# Side-chain swaps in a nanobody against methionine–tRNA ligase

The target was methionine–tRNA ligase from Lactobacillales, possibly a single domain of it.

Target sequence: MTFEEILPGLKAKKKYVRTGWGGAENYIQLFDSIEQNGVTLDVTPYFLINVSGEGEGFSMWSPTPCDVLANDWVEVHD

Starting nanobody, numbered sequentially along its chain: QVQLQESGGGLVQPGGSLRLSCAASGFAFSENFVSWVRQAPGEGREWVSSISGKRGLTYYADSVKGRFTIARDNVKNTLYLLMDSLKSDDTAVYYCAKAERRSFRVEYFNYWGQGTQVTVSS

This is the structural model for those sequences.
């Protein structure tokens, strides 16, 4: 799938990865809220990338031009 | 020592279903990224689906999403591919395969089964 094709799924909080990534990248996902002290706060939407390894976690992710133009996106299912 | 053995292929009509099995041994099956790959006559090998190690994340090529389901039984060390709504374009030899580390790229897969033939024909 192209990045244009996955955008509706990203807006629905679905997870995606590029098959060309050979590293520890598990998926990207869109976030538009955070929880603080039991309260959900809306925020400007942003992407995070989930990465495997010591202390697995999320980092801020921005698409490069290559990511935007790529056609090797696939959905990640739990 | 890594061994992969596919079974469950056969002849089916369009719209039919099959379940493929891959018996695995010689590695920590539940912790490994394992994949299904197919090769149609006269074509290169095509990645079909994968399942990750402990997390059990699943992945599908665009050509099979919504029709195929990958599953794993860690007690039996068996990988499954449940194929529904089969089309003539799904006719191929199906392999289970893995690389030393996570990859979707068939050129990096080091370990292959013998393959099982799936033929979709009226």
């Amino acid at each position: 799938m192209t990045f244009e094709e996955i955008l509706p799924g990203l807006k629905a909080k679905k997870k995606y990865v590029r098959t060309g990534w050979g590293g520890a990248e598990n998926y990207i996902q869109l976030f538009d809220s955070i929880e603080q002290n039991g309260v959900t706060l809306d925020v400007t939407p942003y992407f995070l990338i989930n990465v495997s390894g010591e202390g697995e976690g999320f980092s801020m992710w921005s698409p490069t031009p290559c990511d935007v133009l790529a056609n090797d996106w696939v959905e990640v299912h739990d | 020592q890594v061994q992969l053995q596919e079974s469950g292929g056969g002849l089916v009509q369009p719209g039919g279903s099959l379940r493929l099995s891959c018996a695995a041994s010689g590695f920590a099956f539940s912790e490994n990224f394992v994949s299904w790959v197919r090769q149609a006559p006269g074509e290169g090998r095509e990645w079909v689906s994968s399942i990750s190690g402990k997390r059990g994340l699943t992945y599908y090529a665009d050509s099979v999403k919504g029709r195929f389901t990958i599953a794993r039984d860690n007690v039996k060390n068996t990988l499954y591919l449940l194929m529904d709504s089969l089309k003539s374009d799904d006719t191929a030899v199906y392999y289970c395969a893995k690389a030393e580390r996570r990859s979707f790229r068939v050129e990096y897969f080091n370990y292959w089964g013998q393959g099982t033939q799936v033929t979709v024909s009226s």

All structures and binding outcomes here were predicted by computation, and none was measured.

## CDR2 and CDR3

The first variant was R55W+L57V+R102W. Arg55 had formed a salt bridge with the target's Glu56 and a hydrogen bond with its Asn50, Leu57 had rested on its Val76, and Arg102 had hydrogen-bonded to its backbone at Trp21 and Glu25. Modeling suggested that the binder lost much of its affinity. No reliable complex emerged, so the cause was uncertain, though tryptophan could hardly reproduce either arginine's polar contacts.

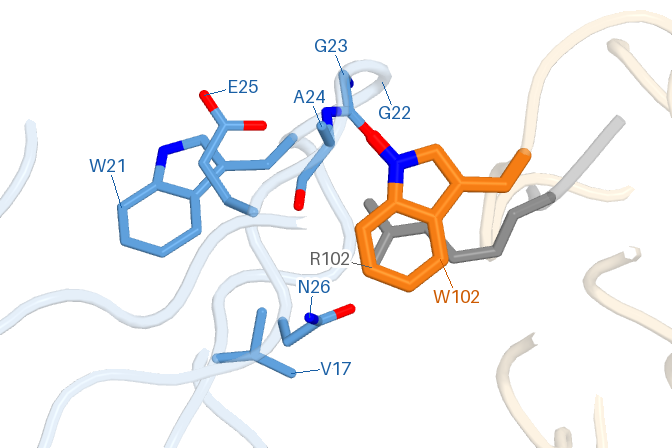
R102W, with the old side chain in gray, the new one in orange, and target residues including Trp21, Gly23 and Glu25 in blue. The close-ups each come from a single predicted structure, whose polar contacts are dashed; a bond that most other predictions lack is treated as absent in the text.

A28T+R101G+R102K was also built from the starting design, still the running best. Of the replaced residues, only Arg102 had touched the target steadily. The variant was predicted to be about as strong a binder and was not kept. Lys102 retained the backbone bond to the target's Glu25 but not to its Trp21, suggesting that another long, positive side chain could serve here.

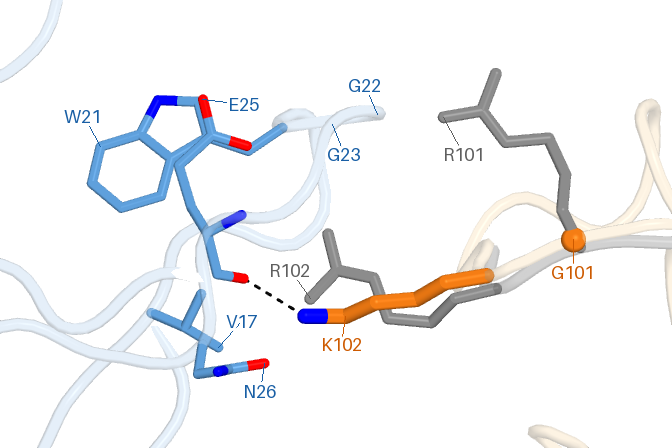
R102K and R101G, shown with target residues Trp21, Gly23 and Glu25.

G56Y+Y59I+R101S replaced Gly56, which grazed the target's His77 and Asp78, Tyr59, which lay against its Val17 and Val76, and the noncontacting Arg101. Judged against the running best, its predicted hold was far looser. The binder could not be placed with confidence. Losing the aromatic ring or crowding the glycine's space could each have been responsible.

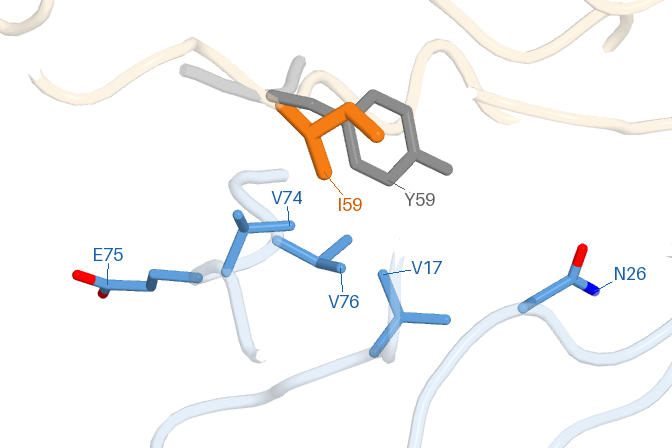
Y59I beside target residues Val17, Val74 and Val76.

In T58L+R101T+R105K, Thr58 had shared a backbone-to-backbone hydrogen bond with the target's His77, Arg105 had brushed its Thr19, and Arg101 had no steady partner. The swaps were a predicted upgrade to binding, and the variant became the running best. Leu58 kept the backbone bond and also packed against His77, while Leu57 gained contact with the target's Asn26 and Tyr27. Thr101 stayed clear of the target and Lys105 only skimmed it, so the added CDR2 packing was a plausible, though not isolated, cause.

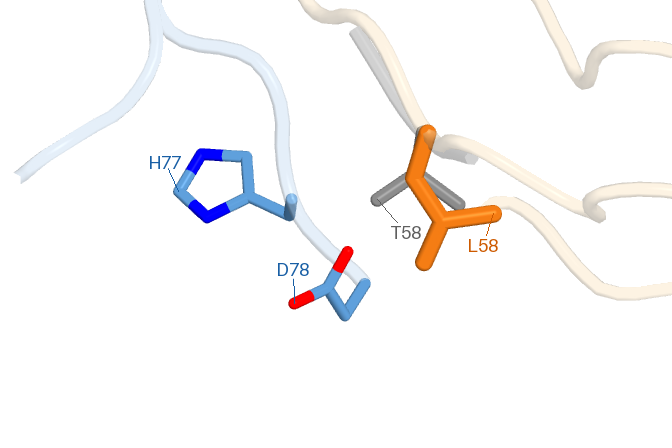
T58L beside target residues His77 and Asp78.

## CDR1

F33R changed a residue with no steady target contact. Grafting it onto the running best loosened the modeled grip. Arg33 found no partner either, but Arg102 lost its bonds to the target's backbone at Trp21 and Glu25. Phe33 may therefore have helped indirectly, by holding CDR3 in position.

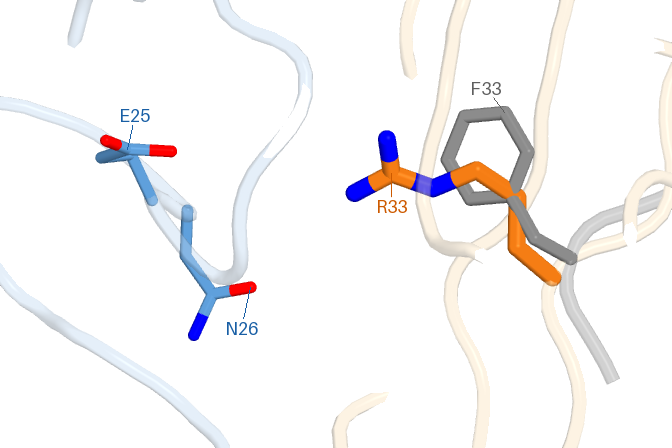
F33R, shown with target residues Glu25 and Asn26.

## The target's valine patch and glycine-rich loop

Y59N removed the ring that covered the target's Val17 and Val76. With this swap in place, predicted binding fell sharply, and no dependable binding mode remained. Small, polar asparagine was probably unable to cover two hydrophobic valines. As a lone swap, it tied the loss directly to position 59.

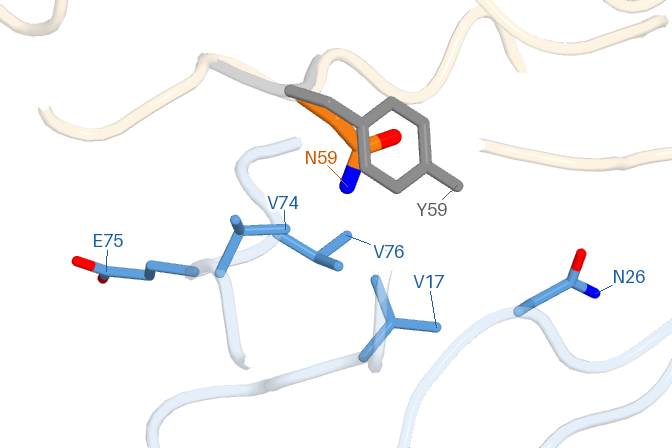
Y59N beside target residues Val17, Val74 and Val76.

R55Y+L57T+R102W altered Arg55, paired with the target's Glu56; Leu57, nestled against its Asn26, Tyr27 and Val76; and Arg102, bonded to its backbone at Trp21, Gly23 and Glu25. Modeling suggested a large loss of affinity. The new contacts could not be established, but disturbing all these anchors at once was likely too costly.

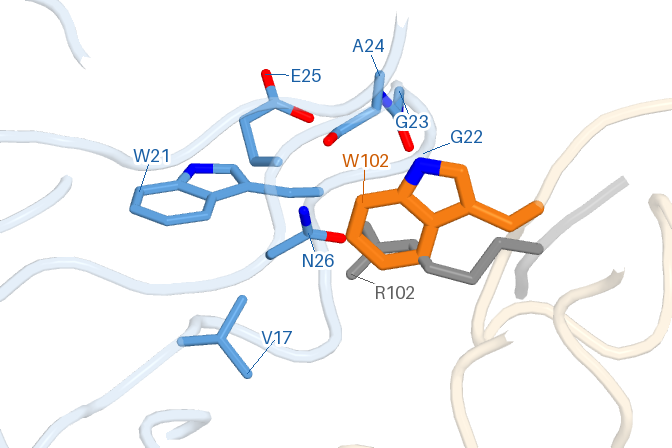
R102W at the target loop spanning Trp21 to Glu25.

R102K+S103T+Y108E changed that same backbone-binding arginine, along with two residues lacking steady contacts. The variant was predicted to be the stronger binder and became the running best. Lys102 hydrogen-bonded to the target's backbone at Gly23 and Glu25 and lay against Gly23, while Lys105 settled onto its Gly20. Glycine-rich loops leave carbonyl oxygens accessible, which suits lysine's amino group. Still, R102K had earlier been part of a neutral variant, so the gain could not be assigned to it alone.

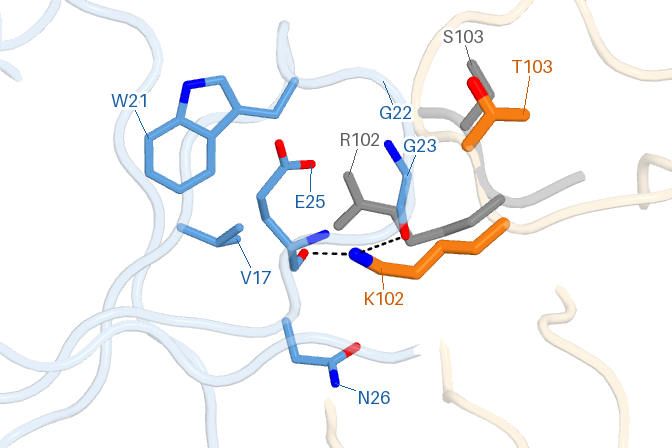
R102K and S103T, shown with target residues Trp21, Gly23 and Glu25.

## CDR2 and the target's C-terminal tail

L57H+L58Q+K102L replaced Leu57, on the target's Asn26, Tyr27 and Val76; Leu58, on its His77; and Lys102, on its Gly23 and Glu25. Against the running best, the computed hold was far looser. No trustworthy arrangement was found. A leucine side chain could not have supplied Lys102's hydrogen bonds, although the CDR2 swaps may also have hurt.

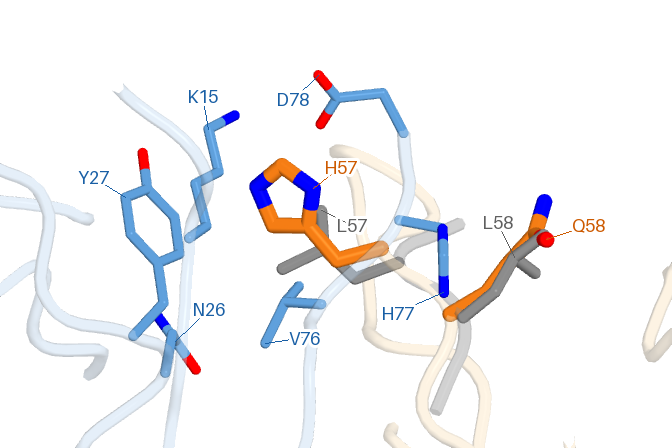
L57H and L58Q near target residues Asn26, Tyr27, Val76 and His77.

R55K+L57T+K102Q again changed Leu57 and Lys102, together with Arg55, which now hydrogen-bonded to the target's Tyr27 and Asn50 besides pairing with its Glu56. Adding these swaps greatly loosened the predicted grip and left the binder's position unresolved. Keeping a positive charge at 55 was not enough in this combination, perhaps because lysine offers fewer hydrogen bonds than arginine, or because the other swaps did the damage.

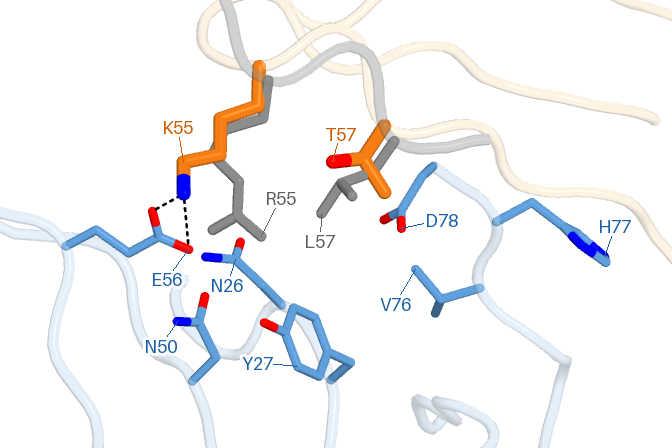
R55K and L57T near target residues Tyr27, Asn50, Glu56 and Val76.

R55F+Y59G+F104M removed the salt-bridging Arg55, the valine-covering Tyr59, and Phe104, which sat on the target's Val17 and Thr19. With these in place, computed binding dropped steeply, with no credible complex to inspect. Given the result of Y59N, losing the tyrosine might alone have sufficed.

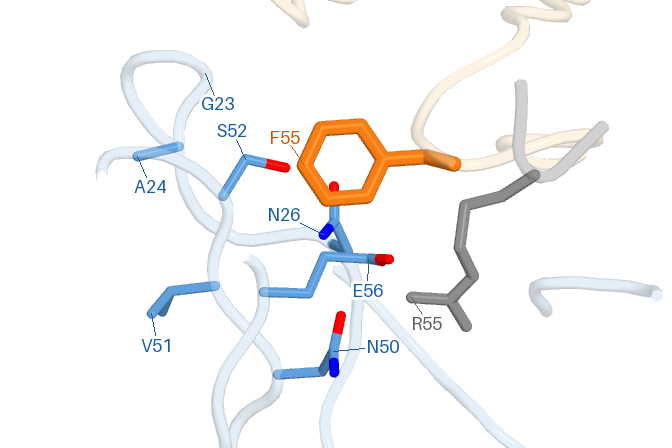
R55F, overlaid on the earlier design's bound position, near target residues Asn26, Asn50 and Glu56.

L57Q changed only the leucine lying against the target's Asn26, Tyr27 and Val76. Modeling suggested that the binder gained affinity, and this variant became the running best. Gln57 gave up Asn26 and Tyr27 but stayed on Val76 and added a hydrogen bond to the target's Asp78. Glutamine has methylene groups for packing and an amide tip for polar partners. That combination apparently outweighed the lost packing, including that of Leu58 on the target's His77.

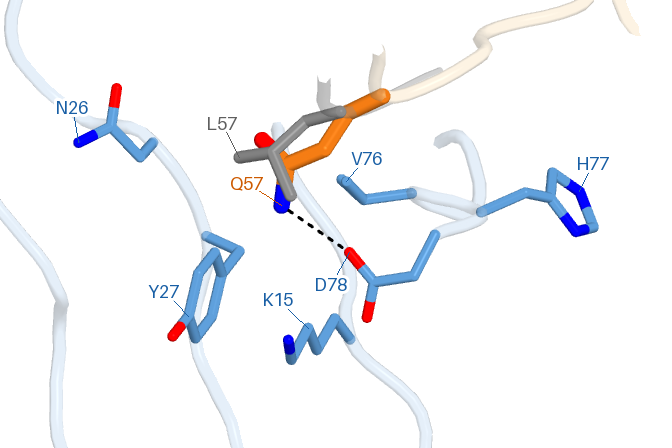
L57Q among target residues Asn26, Tyr27, Val76 and Asp78.

## CDR2 and CDR3 across the site

Q57M+L58T+F104S replaced this glutamine, along with Leu58, backbone-bonded to the target's His77, and Phe104, on its Val17 and Thr19. The swaps amounted to a large predicted downgrade, and the model gave no clear placement. Methionine lacks glutamine's hydrogen-bond donor, and serine has little nonpolar surface, so either could have contributed. Thr58 had already been tolerated in the starting design.

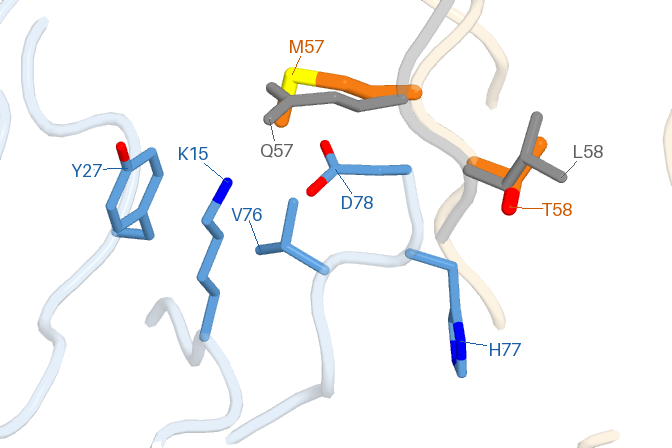
Q57M and L58T, overlaid on the earlier design's bound position, near target residues Val76, His77 and Asp78.

In Q57T+K102R+F104L, the outgoing residues had touched the target's Val76 and Asp78, its Gly23 and Glu25, and its Val17 and Thr19, respectively. Grafting the swaps onto the running best loosened its modeled grip severely, leaving no reliable contacts to read. Since arginine had served at 102 before, Thr57 and Leu104 were the likelier causes.

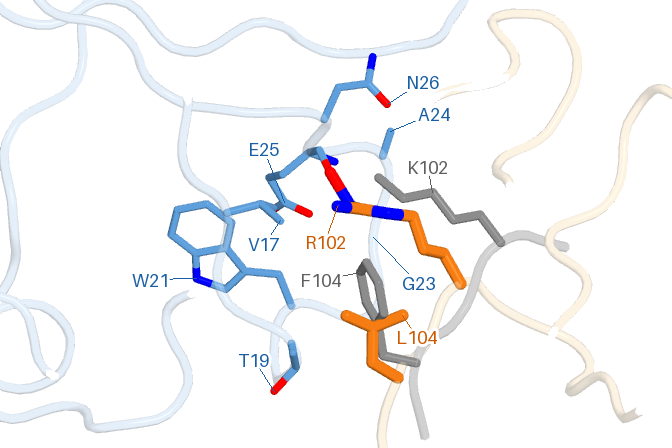
K102R and F104L near target residues Val17, Thr19, Gly23 and Glu25.

G56S+L58R+K102N changed Gly56, which skimmed the target's His77; Leu58, bonded to that residue's backbone; and Lys102, on its glycine-rich loop. With these in place, predicted binding fell. Ser56 kept the light contact, and Arg58 kept the backbone bond, which needs no particular side chain. Asn102, however, only brushed the target's Gly22 and Gly23 and made no bond to its Glu25, suggesting that it was too short.

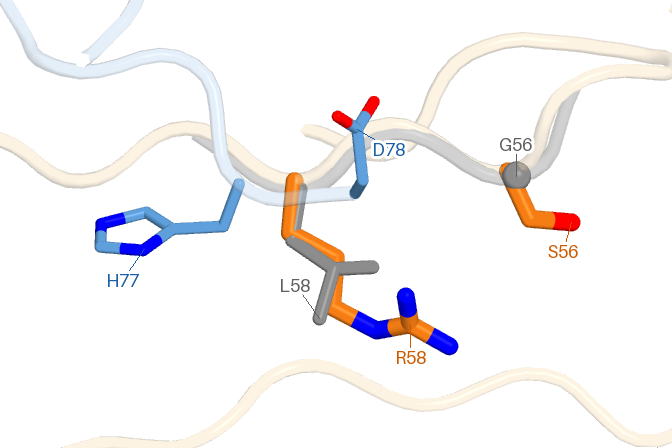
L58R and G56S beside target residues His77 and Asp78.

In R55F+Q57Y+K105T, Arg55 had paired with the target's Glu56, Gln57 had engaged its Val76 and Asp78, and Lys105 had lain on its Gly20 and bonded to the backbone there. Modeling suggested a major loss of affinity. Phe55 merely rested on Glu56, and Thr105 had no steady contact. Tyr57 spread across the target's Asn26, Tyr27, Glu56 and Val76 and hydrogen-bonded to Glu56, yet this broader contact apparently could not replace the lost polar interactions.

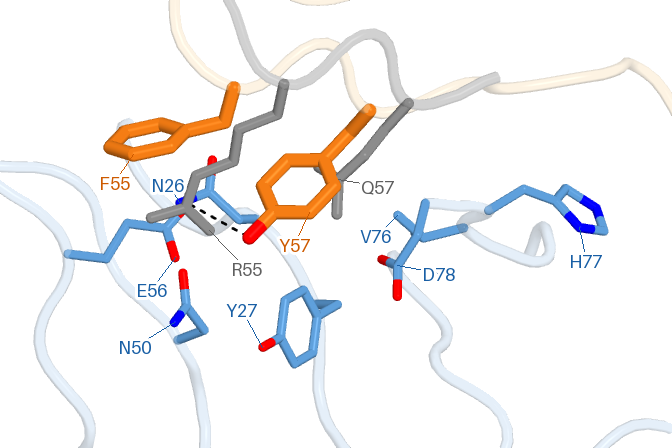
Q57Y and R55F among target residues Asn26, Tyr27, Glu56 and Val76.

Q57I changed only the glutamine touching the target's Val76 and Asp78. The variant was predicted to be much the weaker binder, with no convincing bound structure. The missing hydrogen bond was probably only part of the reason, since leucine had been tolerated here. Isoleucine branches at its β-carbon, close to the backbone, and that shape may have fitted poorly. Valine and threonine share it, and at 57 they too appeared only in variants with large predicted losses.

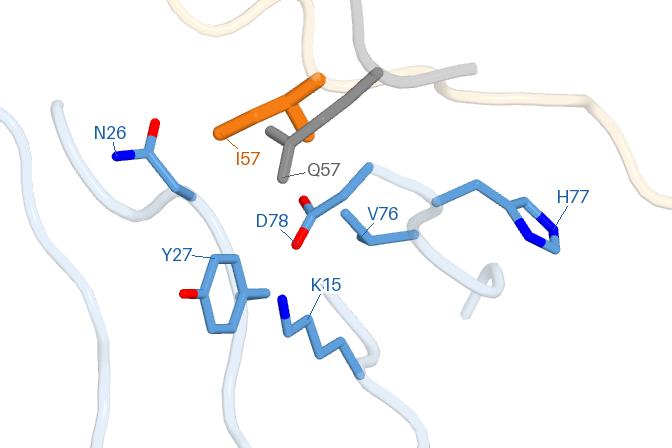
Q57I near target residues Tyr27, Val76 and Asp78.

R55G+Y59V+F104L removed the salt bridge to the target's Glu56 and both rings flanking its Val17. Judged against the running best, the predicted hold was far looser. The binding geometry was uncertain, but the smaller side chains likely left both the charge and the hydrophobic patch poorly matched.

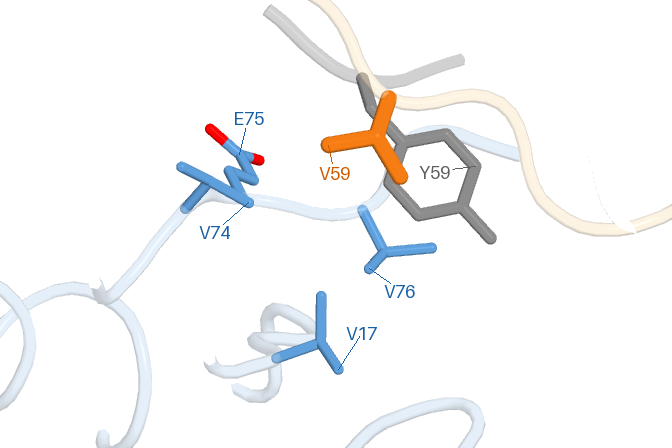
Y59V beside target residues Val17, Val74 and Val76.

## The whole interface

The best design carried L57Q+T58L+R101T+R102K+S103T+R105K+Y108E. It was predicted to bind far better than the starting nanobody, with moderate confidence in the modeled interface.

Final sequence: QVQLQESGGGLVQPGGSLRLSCAASGFAFSENFVSWVRQAPGEGREWVSSISGKRGQLYYADSVKGRFTIARDNVKNTLYLLMDSLKSDDTAVYYCAKAETKTFKVEEFNYWGQGTQVTVSS

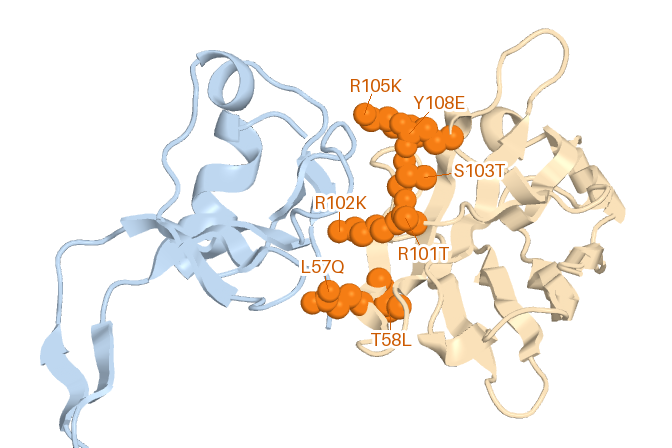
The final complex, with the target in pale blue, the binder in pale orange, and side chains that differ from the start as orange spheres.

The predictions favored aromatic cover for the target's valine patch, with Tyr59 on its Val17 and Val76 and Phe104 on its Val17 and Thr19. At the target's tail they favored Gln57, which combined packing on Val76 with a hydrogen bond to Asp78, and a backbone bond from binder position 58 to His77, with leucine there in the best design.

Long, positive side chains were favored at the polar sites: Arg55 for the target's Glu56, lysine or arginine at 102 for its loop backbone around Gly23 and Glu25, and Lys105 at its Gly20. The framework residues Trp47, Tyr60 and Asp62, never varied, completed the interface at the target's Thr19 and Val74, His77, and Met1, respectively.

Single swaps argued against isoleucine at binder position 57, asparagine at 59, and arginine in place of the noncontacting Phe33. Less directly, because these swaps always came with others, the predictions also disfavored replacing Arg55 or Phe104, or putting an uncharged residue at 102.